# Changing a minibinder against a HicA family toxin

The target was a type II toxin-antitoxin system HicA family toxin from a Syntrophaceae bacterium.

Target sequence: MQISLERGAMICNRFLVFSLPFLFPSGTLSYVNKKQRKTLADIYEKPTRCDVSWRAVESLFKAIGADIFEGRGSRVSVVFDQRVLDIHKPHPSGEMKKYAVEKIRDFLAVIGVKP

Starting binder sequence: MILKIKITVKMLRTARPKSGEEVISIYETIKSVLMYIKYLIKKLKKAKKSKKVIKSIKILKKLYKKLMKTKKKNRKKAWKVYKKQHKARKKAAA

Predicted structure:
Amino acid sequence: MQISLERGAMICNRFLVFSLPFLFPSGTLSYVNKKQRKTLADIYEKPTRCDVSWRAVESLFKAIGADIFEGRGSRVSVVFDQRVLDIHKPHPSGEMKKYAVEKIRDFLAVIGVKP
Amino acid sequence: MILKIKITVKMLRTARPKSGEEVISIYETIKSVLMYIKYLIKKLKKAKKSKKVIKSIKILKKLYKKLMKTKKKNRKKAWKVYKKQHKARKKAAA
Repeated sequence: MQISLERGAMICNRFLVFSLPFLFPSGTLSYVNKKQRKTLADIYEKPTRCDVSWRAVESLFKAIGADIFEGRGSRVSVVFDQRVLDIHKPHPSGEMKKYAVEKIRDFLAVIGVKP
Repeated sequence: MILKIKITVKMLRTARPKSGEEVISIYETIKSVLMYIKYLIKKLKKAKKSKKVIKSIKILKKLYKKLMKTKKKNRKKAWKVYKKQHKARKKAAA
């Protein structure tokens, strides 16, 4: 599993932060634990699973550096590198609907996070 | 390496953005630096324990705490910008 970290040197003109000469390590193992790697694999499994928990998804997103912002009701927005995924979390806390898992899978693929 | 991180953390904590783009740039950089600090701490904890390694971990933990506080302060502002950008993108796509 690999996440691109080239964005770590993004600097606006007025706020020149010293370019961090250390590239963030390739290989997402340094950011994701064994349980989170399983969650990632489960999200990509076909046919789409119906037993993926929101807590597991939330944990994975936080580990890769995404932010989760809550909206009205069950709505949440996951933000990674200015890309936004709008989904519904289960209520009460439970398992994700299959179409939500599919949306999450597509989002992870777009941002380059694969098992 | 730690000196560069100290300087970067100080610059991020004192930054005063003047645009939505700057708000996002600073916020995303804060997140990247936090992830890197956490990675370094994890790597150092696997290394042979010495006074230098222990001291480095202590310094990195202090920097992490300071920068995390700054992230929390900037989170709402960043979300307002993300929301505005997202709404604009959805309208353009519709």

Every structure and every effect on binding described here was computed by a predictive model, not measured.

## Variant 1

Bearing I5->G, E22->V and Y39->F, the binder was predicted to bind less strongly than the starting design, which remained the parent. In the binder's second helix, E22 had formed a salt bridge with target R14 and Y39 had rested on target P25, while I5 in the first helix grazed target F22. Valine cannot keep that bridge and glycine tends to destabilize helices, but the variant could not be placed reliably, so the cause is uncertain.

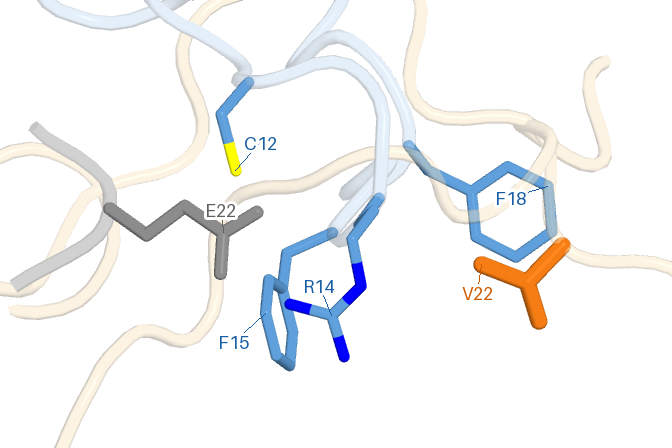
E22->V laid onto the parent's pose, with the old side chain gray, the new one orange and target C12, R14, F15 and F18 blue. In every panel, a dashed line is a polar contact in that particular model; the text counts only contacts that most of the models share.

## Variant 2

With K31->T, Y36->W and K42->R, all in the second helix, the modelled binder held the target far more firmly. T31 lay against target G65, giving up the lysine's salt bridge to target D67. Binder position 36 left target F22 for light contact with L23, F24 and Y31, and R42 hydrogen-bonded to the backbone of target S30. The pose also moved, and no single change can take the credit. This variant became the parent.

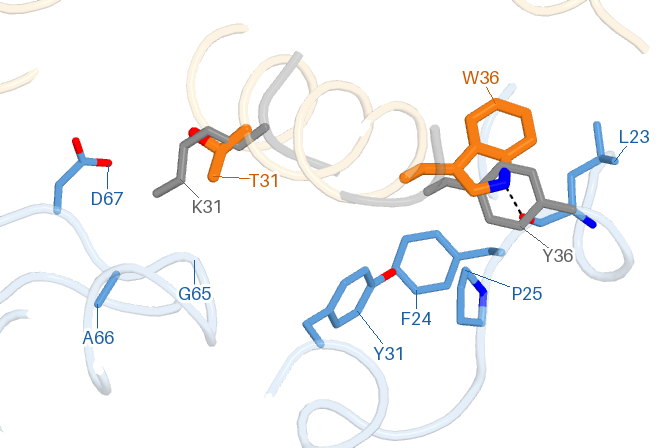
K31->T and Y36->W near target L23, F24, Y31, G65 and D67.

## Variant 3

What M1->F, K71->Y and H86->F did to predicted binding was weaken it greatly, leaving no trustworthy pose. The parent's M1 had touched target L23, while in its third helix K71 paired with target D67 and H86 hydrogen-bonded to target D86. Removing partners for both acidic residues may explain the loss.

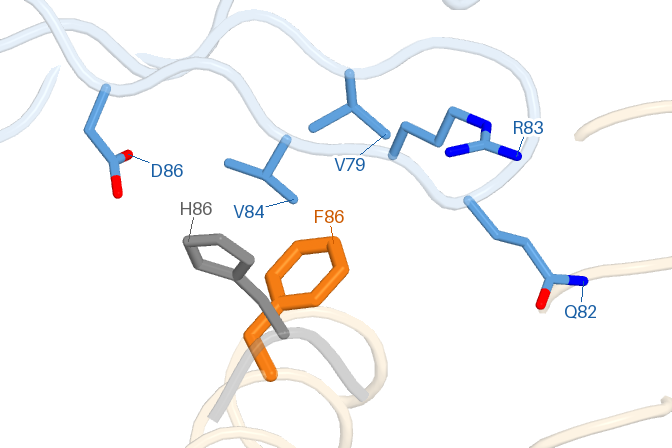
H86->F near target V79, Q82, V84 and D86.

## Variant 4

The computed affinity conferred by E28->D and R75->Q trailed the parent's by a wide margin. Binder R75 had made a salt bridge to target D67 and a hydrogen bond to the backbone of I68; glutamine kept only the contact with target F69. The shorter D28 also lost a hydrogen bond to the backbone of target Q82. Either change could have been costly.

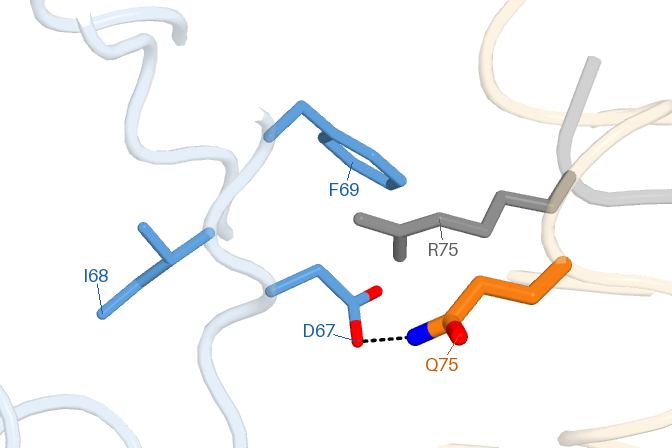
R75->Q beside target D67, I68 and F69.

## Variant 5

Bearing K10->S, M11->K and I26->L, the binder was predicted to bind with roughly unchanged strength. None of the original residues had a steady target contact. L26 settled against target F15 and K11 brushed it, but these additions brought no net benefit, and the parent was kept.

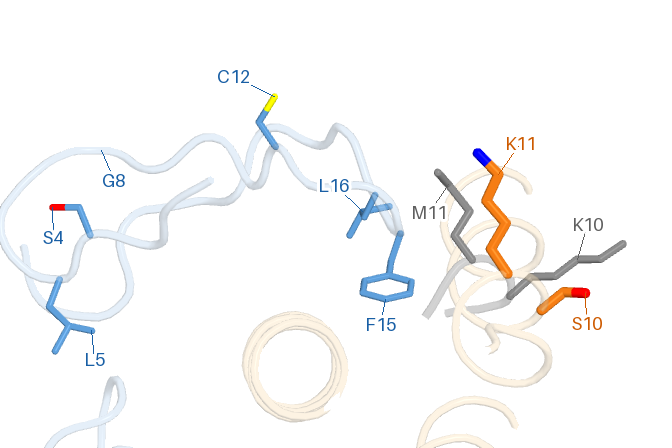
M11->K and K10->S near target L5, C12, F15 and L16.

## Variant 6

With M1->A, M11->N and Y27->F, the binder was expected to hold the target less firmly. F27, in the second helix, lay against target D67 and F69 but lacked the hydroxyl to hydrogen-bond with D67. A1 lost the methionine's contact with target L23. Both are plausible costs, whereas binder position 11 had no lasting contact before or after.

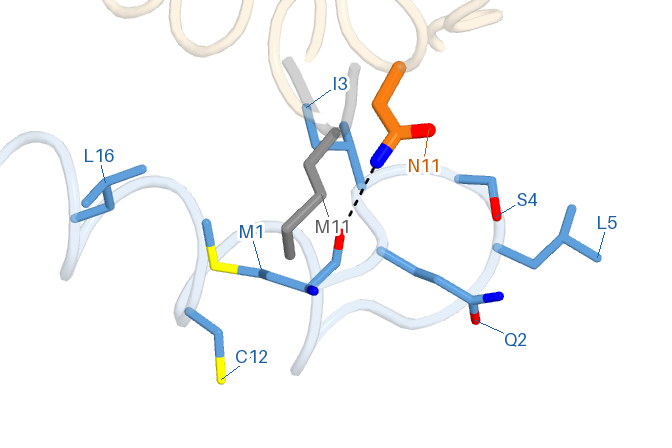
M11->N near target S4, L5, C12 and L16.

## Variant 7

The effect of S25->H, T31->L and W36->M on modelled binding was to weaken it sharply. Although H25 reached target R14 and F18, and M36 met target F24, L31 only skimmed target G65 and D67. Binder R42 also lost its hydrogen bond to target S30. Leucine may fit poorly where the smaller threonine sat close to the target backbone.

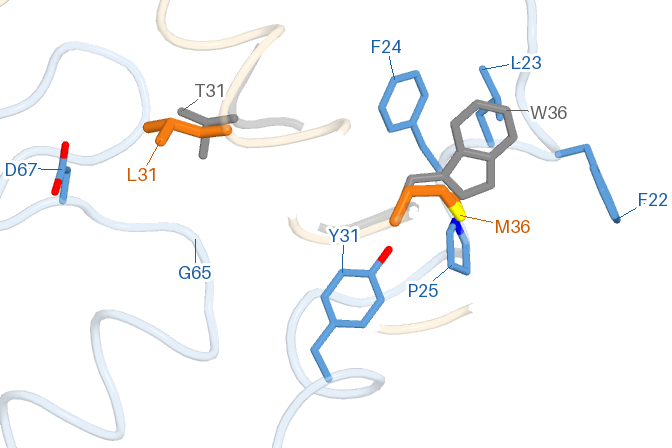
W36->M and T31->L near target F24, Y31, G65 and D67.

## Variant 8

The predicted affinity conferred by E28->S and Q85->T fell far below the parent's. S28 lacked the glutamate's hydrogen bond to the backbone of target Q82, and T85 lost a faint contact with that same residue. As the pose moved, binder Y27 also lost its hydrogen bond to target D67, suggesting that the disturbance spread.

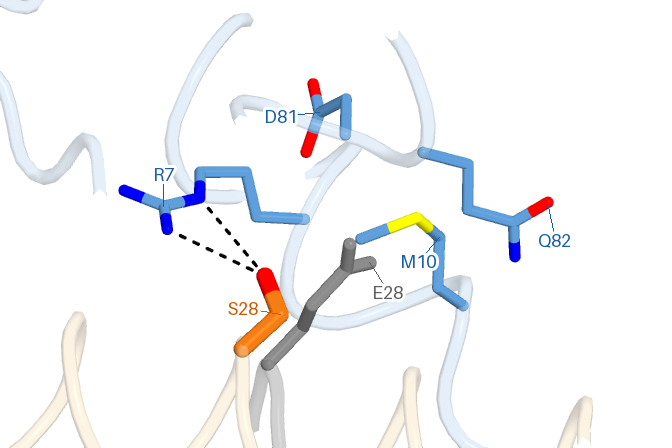
E28->S near target R7, M10, D81 and Q82.

## Variant 9

Bearing K4->A and I26->L, the modelled binder bound about as strongly as the parent. Neither position had been steadily engaged. In the first helix, A4 now grazed target L20, while L26 again met target F15. These nonpolar contacts apparently added little in this pose, and the variant was set aside.

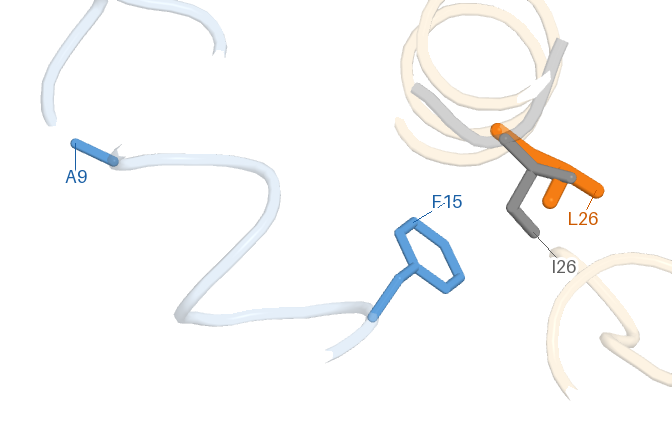
I26->L near target A9 and F15.

## Variant 10

With I26->T and W36->Y, the binder was predicted to hold the target about as firmly. Y36 rested on target L23 in place of the tryptophan's glancing contacts, and T26 just reached target R14. Either aromatic residue seemed acceptable at binder position 36 in this setting, and the parent stayed.

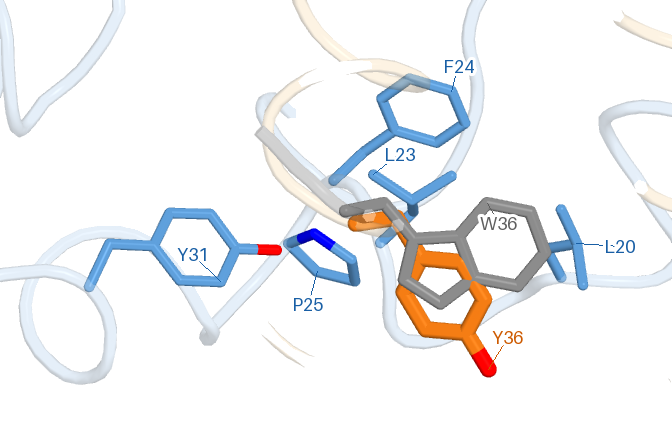
W36->Y near target L20, L23, F24 and Y31.

## Variant 11

What I26->R, S32->T and Y82->R did to computed binding was weaken it severely, and no dependable pose emerged. Binder I26 and S32 had made little or no contact, but Y82 in the third helix had covered target F69, V79 and Q82. Placing a charge on that largely nonpolar patch is a likely, though unisolated, cause.

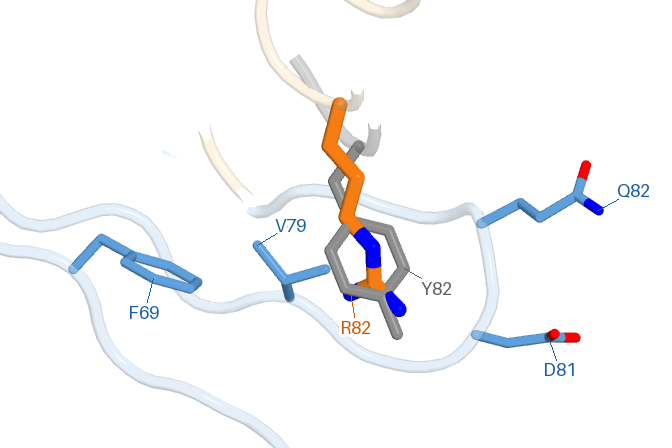
Y82->R near target F69, V79, D81 and Q82.

## Variant 12

The expected affinity conferred by I26->L and Q85->L roughly equalled that of the parent, which was retained. Neither leucine engaged the target consistently, and only the marginal contact between binder Q85 and target Q82 was lost. Nonpolar side chains presumably offer little without a surface to rest on.

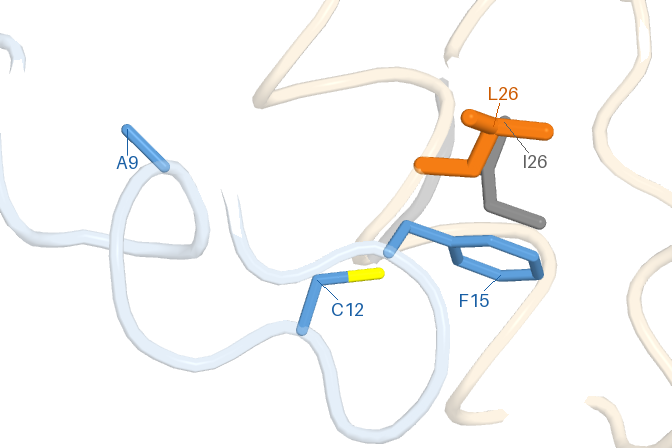
I26->L with target A9, C12 and F15.

## Variant 13

Bearing S25->T, R75->K and H86->K, the binder was predicted to bind less strongly. K75 kept the contacts with target I68 and F69 but not the bridge to D67, suggesting that arginine's reach mattered beyond its charge. K86 left target V84 and paired with target D86, which lost its bridge to binder K90. T25 made no steady contact.

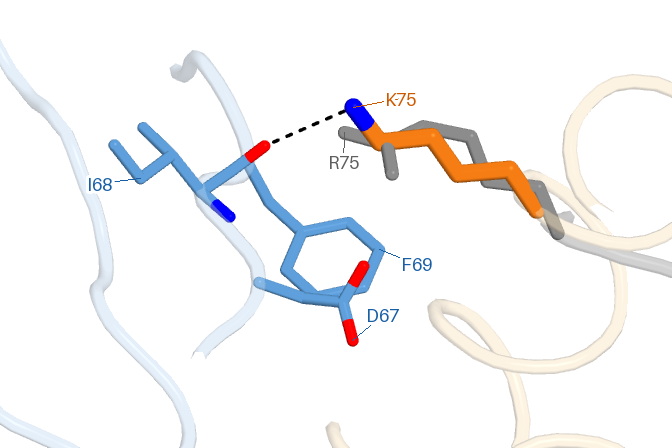
R75->K beside target D67, I68 and F69.

## Variant 14

With E28->Q, W36->Y and R89->K, the modelled binder held the target less firmly. Q28 replaced a close approach of like charges at target D81 with a hydrogen bond to its backbone, Y36 met target F22, and K89 preserved the bond to the backbone of target Q82. The cost may have arisen elsewhere: in the altered pose, binder Y27 and R75 lost their polar links to target D67.

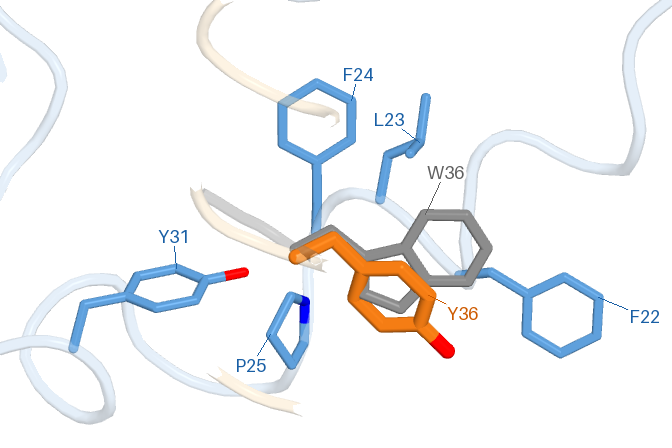
W36->Y near target F22, L23, F24 and Y31.

## Variant 15

The effect of E28->R, Y82->S and R89->A on predicted binding was to weaken it greatly. R28 gained a salt bridge to target D81, but S82 kept only a trace of the tyrosine's packing, at target V79, and A89 lost the hydrogen bond to target Q82. Binder H86 and K90 also let go of target D86. These losses apparently outweighed the new charge pair.

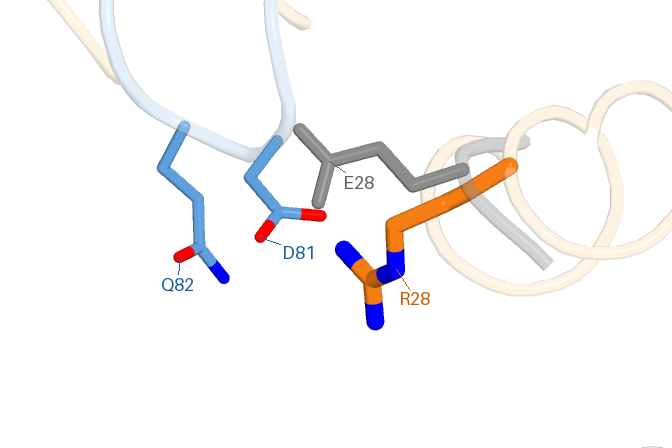
E28->R beside target D81 and Q82.

## Variant 16

The computed affinity conferred by M1->F, M11->T and E22->K trailed the parent's. F1 lost the methionine's contact with target L23, T11 remained unengaged, and K22 brushed target E6 instead of M10. Beyond the loss at the binder's N-terminus, the contacts explain little.

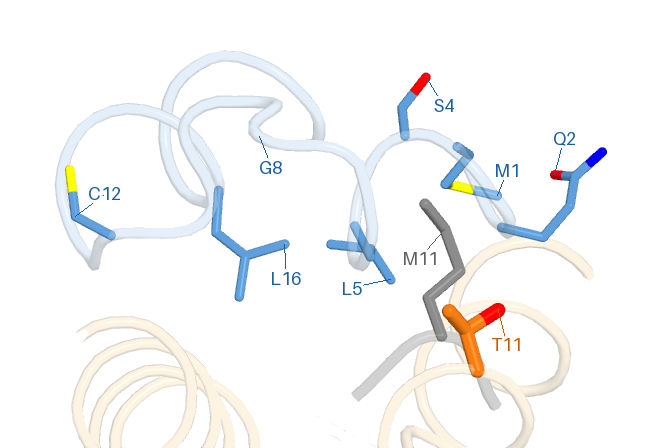
M11->T near target S4, L5, C12 and L16.

## Variant 17

Bearing K4->A and S32->K, the binder was predicted to bind far more strongly, and this variant became the parent. A4 nestled against target L16 and L20, while K32 lay against target M1, replacing the serine's faint contact with target F24. In the new pose, binder M1, I7 and Y27 gained contacts with target F24, N13 and F69, respectively. A small nonpolar residue plausibly lets the first helix approach the target's leucines. However, K4->A had brought no gain in variant 9, so K32 or the combination probably mattered.

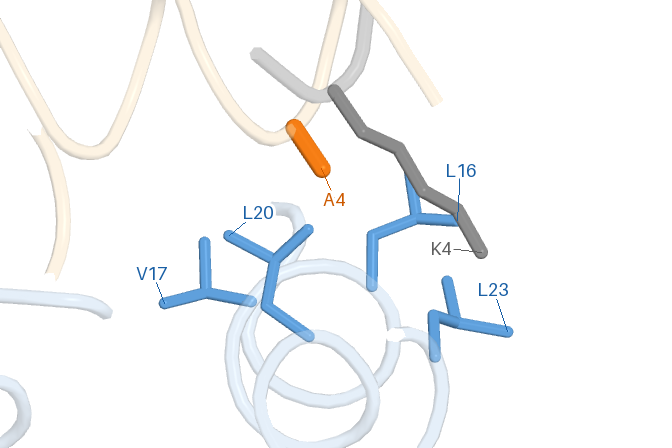
K4->A near target L16, V17, L20 and L23.

## Variant 18

With A4->K and W36->Y, the binder was expected to hold the target less firmly than its new parent. K4 no longer sat against target L16 and L20, and binder M1 and I7 lost contacts too. W36 had spanned target M1, L20, P21, F24 and Y31; tyrosine instead met L23, F24 and P25, hydrogen-bonding to the L23 backbone. The larger ring may have mattered more here than in variant 10, though the restored lysine could also explain the decline.

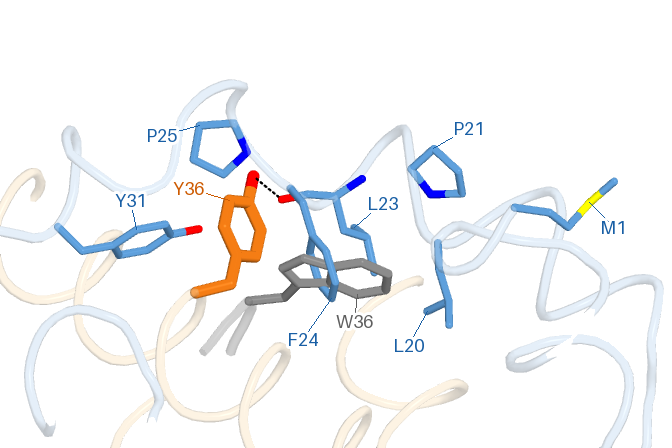
W36->Y among target M1, L20, P21, L23, F24, P25 and Y31.

## Variant 19

What M1->F and T29->F did to modelled binding was weaken it sharply. F1 still touched target L23 and F24 and added L20, while binder position 29, in the second helix, switched from target M1 to V17. Binder Y27 lost target F69, and binder W36 lost target Y31. The added bulk may have disturbed the surrounding fit.

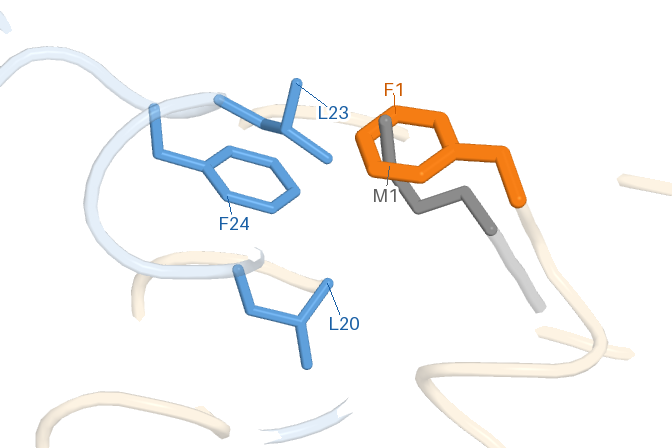
M1->F beside target L20, L23 and F24.

## The final design

Variant 17 was the best overall, with a confidently modelled interface and far stronger predicted binding than the start. It carried K4->A, K31->T, S32->K, Y36->W and K42->R.

Final binder sequence: MILAIKITVKMLRTARPKSGEEVISIYETITKVLMWIKYLIRKLKKAKKSKKVIKSIKILKKLYKKLMKTKKKNRKKAWKVYKKQHKARKKAAA

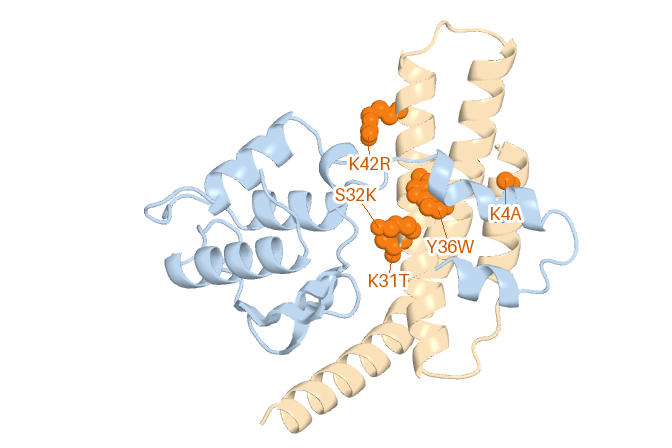
The whole final complex, with the target pale blue, the binder pale orange and side chains that differ from the start as orange spheres.

## What this target wants from a binder

Because changes came in groups, preferences at single positions are inferences. Against the target's nonpolar stretch from L16 to P25, and nearby Y31, the predictions favored a flexible M1, a small A4 and a broad aromatic W36 on the binder. Alongside these they favored a compact T31 against target G65, a long K32 against target M1, and R42 bonding to the backbone of target S30.

Along the target's strands, the predictions favored keeping binder Y27, K71 and R75 as polar partners for target D67, and binder H86 and K90 for target D86. They also favored an aromatic Y82 over target F69 and V79, and a hydrogen-bond donor at binder position 89 for the backbone of target Q82.

The predictions argued against removing those partners, adding bulk at binder positions 1, 29 and 31, or replacing binder E28, despite its closeness to the like charge of target D81. New contacts from binder position 26 offered no evident predicted gain.